# Designing a minibinder against archaeal ribosomal protein uL30

The target is the large ribosomal subunit protein uL30 from Archaea, or possibly one domain of it.

Target sequence: MYAAIRVRGTVGIKQEIKDTLKLLNLNRPNHCNLIEQTSDNKGMLQKARNYITWGEINQEGLKHLLKRTNFKNNSLEQILEQKNLDSVEKLSSKILSGEIDYSELNPKQVIRLHPPRKGYKNTKRSYKEGGSLGYRGEEINQLIYRMR

Starting binder sequence: AIRELIRIIERAIRTGDLMGIRMRIGRIIRDILREEDSERIREGLEAIREYAYLSLQSSLSKEEKKRILRIIIIMLRALQ

In silico complex, binder last:
Amino acid sequence: MYAAIRVRGTVGIKQEIKDTLKLLNLNRPNHCNLIEQTSDNKGMLQKARNYITWGEINQEGLKHLLKRTNFKNNSLEQILEQKNLDSVEKLSSKILSGEIDYSELNPKQVIRLHPPRKGYKNTKRSYKEGGSLGYRGEEINQLIYRMR
Amino acid sequence: AIRELIRIIERAIRTGDLMGIRMRIGRIIRDILREEDSERIREGLEAIREYAYLSLQSSLSKEEKKRILRIIIIMLRALQ
């Protein structure tokens, strides 16, 4: 499962990239979305790579996102009770293992994060080059922590 | 249903398409467990799902993931 975060603002974005960001539900800076690891989704992430950062979510990262997620029909507490779970950490593990399907929890598709503590690095360079953009692997979880 | 899971994992190893394989294995095991009455088989499948979750880290190379997937196949065959 990927987490993707919108880094750059809207000014000067080509229409094709705007459409891709809309499909990813990444319409504003510091918005986050959980994205299935499929070839199509990877292609969309790559197309928008100059405006977003993404990587593989782990248990800690997902815990922080679940605490900020709005669910359409139930509170997080009600979901934990219905699943007979005693913690958000347990729910995170069961989602990542595939035991619980995240989409079946009826989450709203956007997660609003705080701006990162200490800010983003260079927002015009890739993470691999020492900036903030593009694929960052499991380092996405440390960024989520700074944005919780 | 265990035989079908083994075939899916074998195909993933052969093709090298390991995208989302950890969650996919977990979802298939969940579906098998809905219909499985044998306590031995249930306990085995739950252990395999946990092993897959803990072992198939995203930071691993493709070859390291394939090695783990081959171990999972051995564990699944031992349940049959």

All structures and outcomes here are computed predictions, not laboratory measurements.

## The binder's helices and the Ser58 loop

Problem 1. Binder Arg34, in helix 2, has no lasting contact with the target. What does changing arginine 34 to lysine do?

Solution. The variant ranks far higher than the start and becomes the incumbent, the best design so far and the basis for the next trial. Lys34 has no steady partner either, but elsewhere binder Met19 meets target Ser39, binder Arg27 forms a salt bridge with target Asp101, and binder Arg30 hydrogen-bonds to the backbone of target Gly98. The benefit is probably indirect.

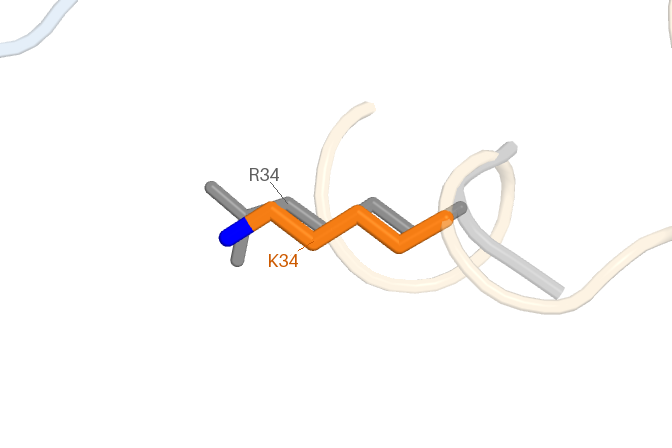
Arginine 34 to lysine, with the old side chain gray and the new one orange; target residues, blue in close-ups, are too distant to appear here. The close-ups each come from a single predicted structure, whose polar contacts are dashed; the text goes by what most predictions agree on, which may be fewer bonds.

Problem 2. Binder Met23, in helix 2, rests against target Met1 and Leu96. How does methionine 23 to tyrosine fare?

Solution. Predicted affinity is much lower, and Met23 stays. The variant cannot be placed reliably on the target. A flexible methionine may fit these nonpolar neighbours better than a rigid ring does.

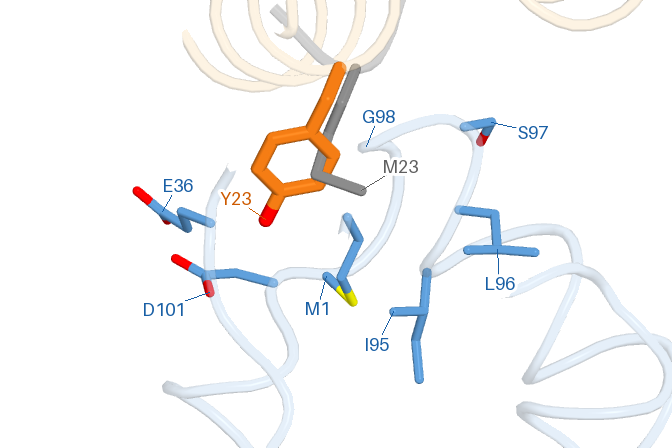
Methionine 23 to tyrosine, with target residues including Met1, Ile95 and Leu96.

Problem 3. Binder Ser58, in a loop, lies against target Glu56 and hydrogen-bonds to target Glu138. What follows from serine 58 to proline?

Solution. It comes out far behind in the prediction, with no dependable bound arrangement. Proline has neither a hydroxyl nor a backbone NH to offer a glutamate, and it may also distort the loop.

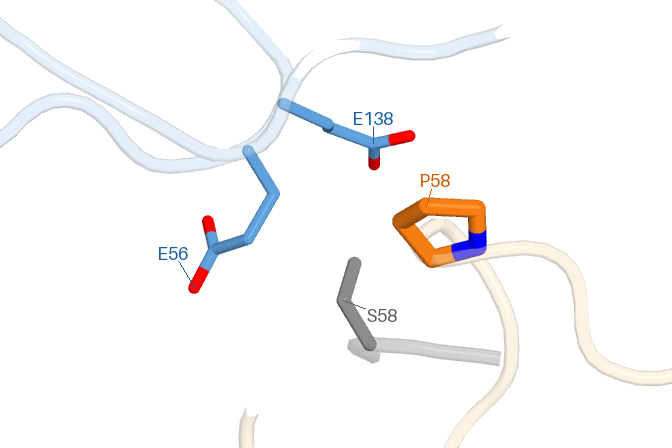
Serine 58 to proline, beside target Glu56 and Glu138.

Problem 4. Binder Arg49, in helix 3, lies along target Glu99 and forms a salt bridge with it. Where does arginine 49 to tyrosine rank?

Solution. It ranks far lower than the incumbent, and its position on the target is uncertain. Neutral tyrosine cannot form the salt bridge, which is a likely part of the cost.

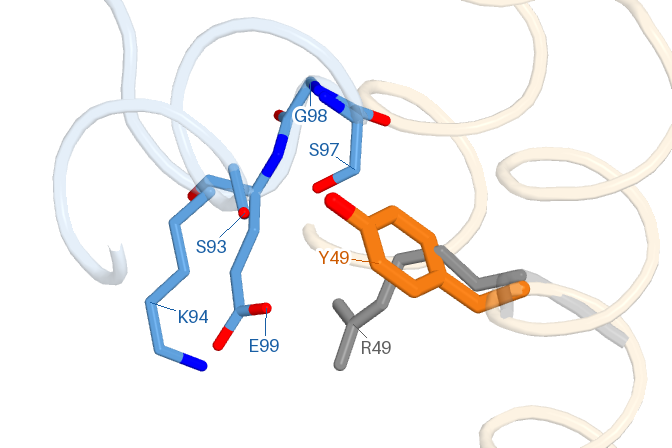
Arginine 49 to tyrosine, overlaid on the earlier design's pose, near target Ser97, Gly98 and Glu99.

## Helix 2 and the loop leading into it

Problem 5. Binder Gly20, in a loop, only grazes target Gln37. What is the effect of glycine 20 to serine?

Solution. The variant is expected to be a much weaker binder, so Gly20 remains. Ser20 brushes target Met1 and Gln37, while binder Met19 loses its contact with target Ser39. Glycine may allow a loop shape or a close approach that a side chain hinders.

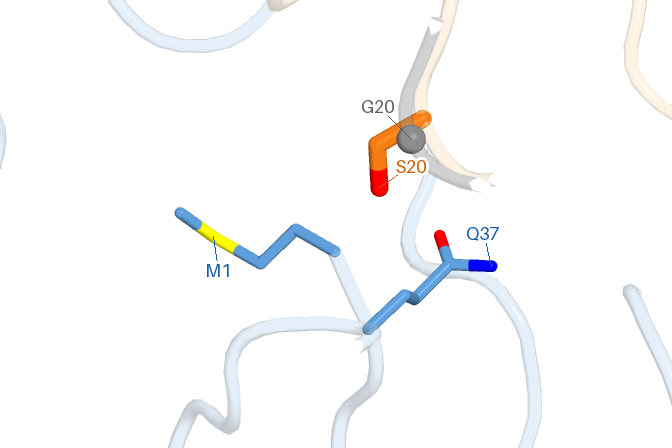
Glycine 20 to serine, with target Met1 and Gln37.

Problem 6. In helix 2, binder Arg22 skims target Leu96 and Ser97. Binder Arg27 forms salt bridges with target Glu36 and Asp101 and leans on Gly98. What happens when arginine 22 to lysine is combined with arginine 27 to lysine?

Solution. The pair ranks far lower and yields no trustworthy complex. Lysine keeps the charge but lacks arginine's reach and its broad, hydrogen-bonding guanidinium group. That could matter at either position, and this trial cannot separate them.

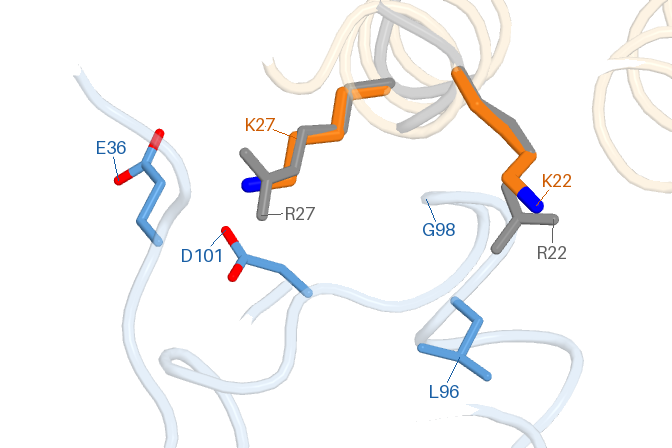
Arginine 22 to lysine and arginine 27 to lysine, with target Glu36, Leu96, Gly98 and Asp101.

Problem 7. Binder Arg22 has only glancing contact with target Leu96 and Ser97. How does arginine 22 to phenylalanine compare with the incumbent?

Solution. Its predicted affinity is far lower, and no clear binding mode emerges. The faint original contacts do not explain so large a loss, though the site may prefer a flexible polar side chain.

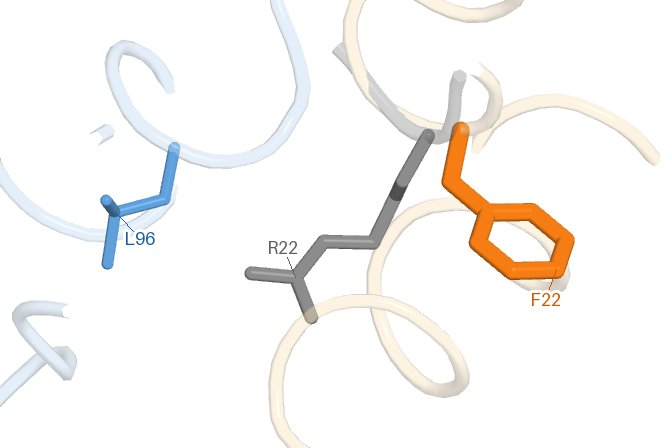
Arginine 22 to phenylalanine, superimposed on the earlier design's pose, next to target Leu96.

Problem 8. Binder Met19, in a loop, sits against target Gln37, Thr38 and Ser39. What comes of methionine 19 to aspartate?

Solution. This design is expected to be a stronger binder and becomes the incumbent, carrying Asp19 along with Lys34. Asp19 exchanges methionine's partners for target Lys42, which it touches and pairs with in a salt bridge. A complementary charge probably suits this polar patch better than a nonpolar chain.

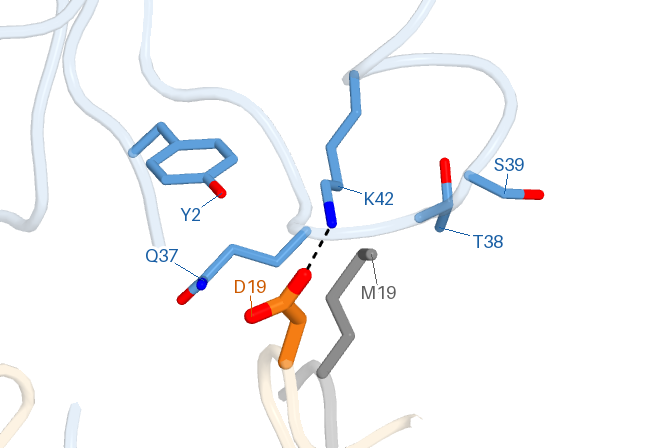
Methionine 19 to aspartate, with target Tyr2, Gln37, Thr38, Ser39 and Lys42.

## Around target Leu96, Lys42 and Glu138

Problem 9. Binder Met23 contacts target Met1 and Leu96, and binder Ser59, in a loop, just reaches target Glu138. How does methionine 23 to serine, together with serine 59 to glycine, fare?

Solution. The variant comes out far behind in the prediction, without a reliable placement. Serine may be too small and polar for methionine's site, and glycine may loosen the loop. Either replacement, or both, could be responsible.

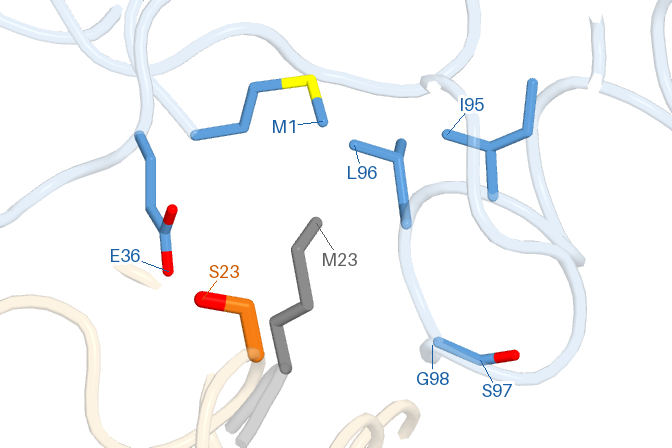
Methionine 23 to serine, with target residues including Met1, Ile95 and Leu96.

Problem 10. Binder Asp19 pairs with target Lys42, while binder Ser58 engages target Glu56 and Glu138. What results from aspartate 19 to tyrosine plus serine 58 to lysine?

Solution. Predicted affinity is much lower, and the bound structure is left in doubt. Tyrosine gives up the charge that matches Lys42. Lysine would complement the glutamates but may be too long for serine's place. Their separate effects are unknown.

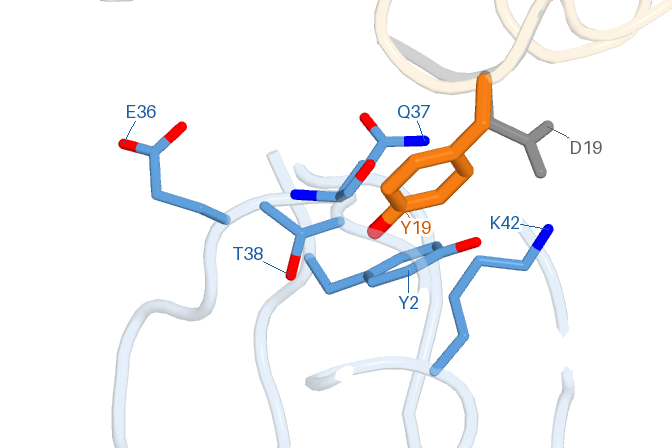
Aspartate 19 to tyrosine, overlaid on the earlier design's pose, near target Gln37, Thr38 and Lys42.

Problem 11. Binder Tyr53, in helix 3, lies across target Ser93, Leu96 and Ser97. Where does tyrosine 53 to isoleucine rank?

Solution. It ranks far lower, with no convincing fit to the target, and Tyr53 is kept. A short, branched side chain probably cannot cover this stretch of target helix as the broad ring does.

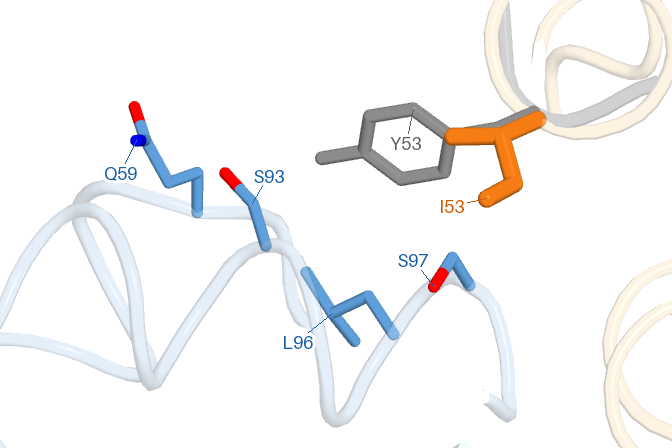
Tyrosine 53 to isoleucine, set onto the earlier design's pose, with target Gln59, Ser93, Leu96 and Ser97.

## Around target Glu36, Gln37 and the Gly98 loop

Problem 12. Binder Arg27 bridges target Glu36 and Asp101 and rests on Gly98. What does arginine 27 to glutamate do?

Solution. The variant is expected to be a far weaker binder. Both salt bridges disappear, and Glu27 sits close to the negative charge of target Glu36. Binder Arg30 gains contact with target Asp101, but binder Met23 and Ser58 lose their packing against target Leu96 and Glu56, respectively. Repulsion in place of attraction likely unsettles the wider interface.

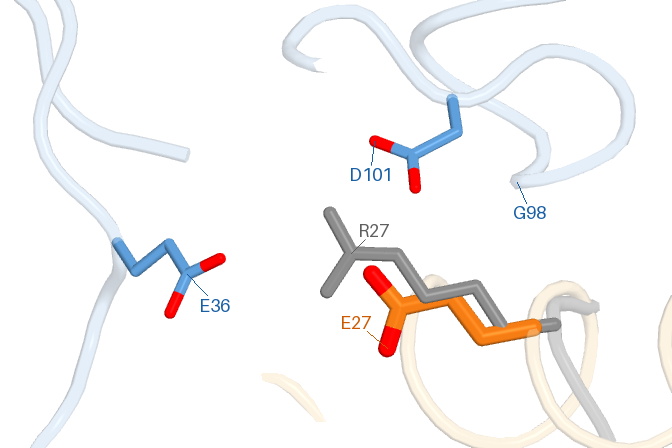
Arginine 27 to glutamate, with target Glu36, Gly98 and Asp101.

Problem 13. Binder Gly20 makes marginal contact with target Gln37. How does glycine 20 to glutamate compare?

Solution. It ranks lower than the incumbent and is dropped. Glu20 does hydrogen-bond to the backbones of target Met1 and Gln37, and it presses against Gln37, so added contacts need not improve a design. As with serine, giving up glycine may cost the loop its preferred shape, with the new bonds perhaps repaying part of that cost.

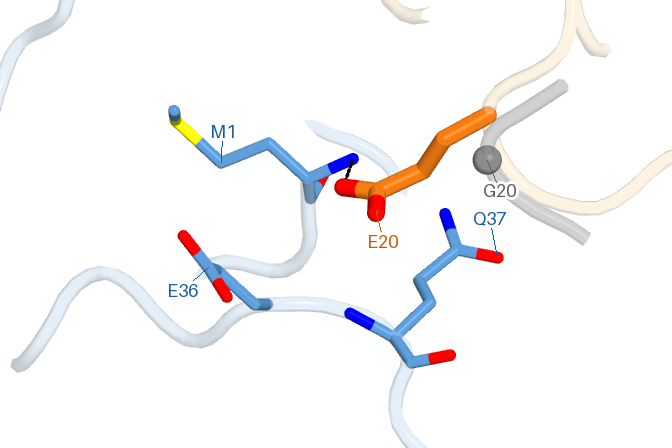
Glycine 20 to glutamate, beside target Met1, Glu36 and Gln37.

Problem 14. Binder Arg22 grazes target Leu96 and Ser97. Binder Arg30, also in helix 2, hydrogen-bonds to the backbone of target Gly98, touches Glu99 and forms a salt bridge with Asp101. What follows from arginine 22 to glutamine with arginine 30 to serine?

Solution. The pair comes out ahead in the prediction, and both replacements enter the incumbent. Gln22 hydrogen-bonds to the backbone of target Leu96, and Ser30 keeps the bond to Gly98. Binder Met23 shifts from target Leu96 to Ile95. Binder Arg27 loses its salt bridge with target Glu36, but gains a hydrogen bond to the Gly98 backbone and packing against Asp101. Smaller polar side chains may let helix 2 seat better, although neither replacement can be credited alone.

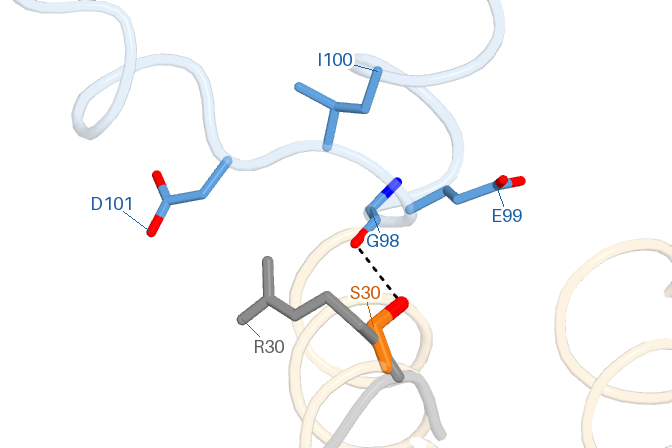
Arginine 30 to serine, with target Gly98, Glu99, Ile100 and Asp101.

Problem 15. Binder Asp17, in a loop, lightly brushes target Ser39 and Lys42, and binder Ser30 bonds to the backbone of target Gly98. What is the effect of aspartate 17 to tyrosine with serine 30 to threonine?

Solution. Predicted affinity is far lower, and the variant finds no well-defined position. Threonine's extra methyl group could crowd the target loop, or tyrosine could remove a useful negative charge near Lys42. The trial does not distinguish these possibilities.

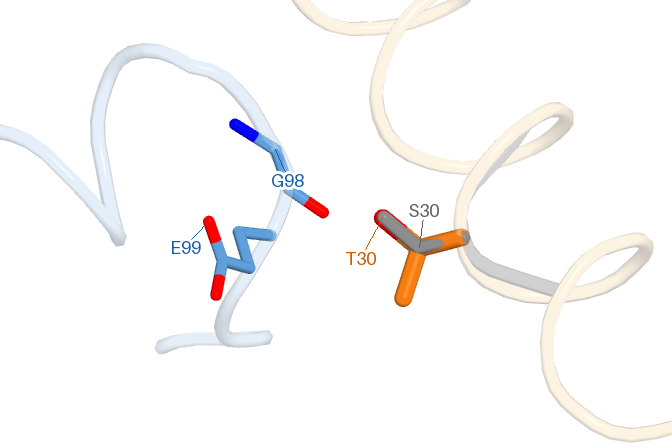
Serine 30 to threonine, superimposed on the earlier design's pose, by target Gly98 and Glu99.

Problem 16. Binder Arg49 meets target Glu99 through both packing and a salt bridge. How does arginine 49 to lysine fare?

Solution. It ranks far lower, with no reliable complex, so Arg49 stays. Since both tyrosine and lysine do poorly here, neither bulk nor positive charge seems sufficient. Arginine's length and flat, charged tip probably matter.

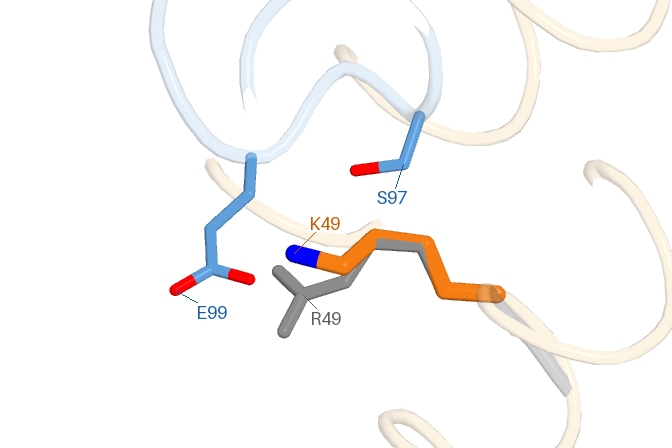
Arginine 49 to lysine, overlaid on the earlier design's pose, with target Ser97 and Glu99.

## The whole interface

The best design overall comes from trial 14. It ranks far higher than the start, and its interface is predicted with confidence. It carries methionine 19 to aspartate, arginine 22 to glutamine, arginine 30 to serine and arginine 34 to lysine.

Final binder sequence: AIRELIRIIERAIRTGDLDGIQMRIGRIISDILKEEDSERIREGLEAIREYAYLSLQSSLSKEEKKRILRIIIIMLRALQ

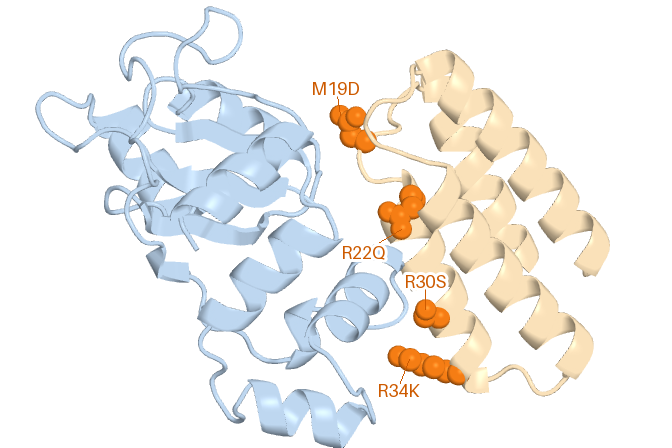
The final complex, with the target pale blue, the binder pale orange and the side chains that differ from the start as orange spheres.

The predictions favor a binder that matches the target's charges: aspartate at 19 for target Lys42, arginine at 27 for target Asp101, and arginine at 49 for target Glu99. For packing, they favor a flexible nonpolar methionine at 23 against target Met1 and Ile95, and an aromatic tyrosine at 53 over target Leu96 and Ser97.

Neutral polar side chains supply further hydrogen bonds. Binder Gln22 and Ser30, favored as a pair, reach the target backbone at Leu96 and Gly98, while binder Ser58 bonds to target Glu138 and rests against Glu56. Lysine is preferred to arginine at binder position 34, despite having no steady contact.

In the binder, the predictions argue against a negative charge at 27, aromatic rings at 22 or 23, isoleucine at 53, proline at 58 and giving up glycine at 20. They also warn against treating similar residues as interchangeable, since even lysine in place of Arg49 is expected to make a much weaker binder.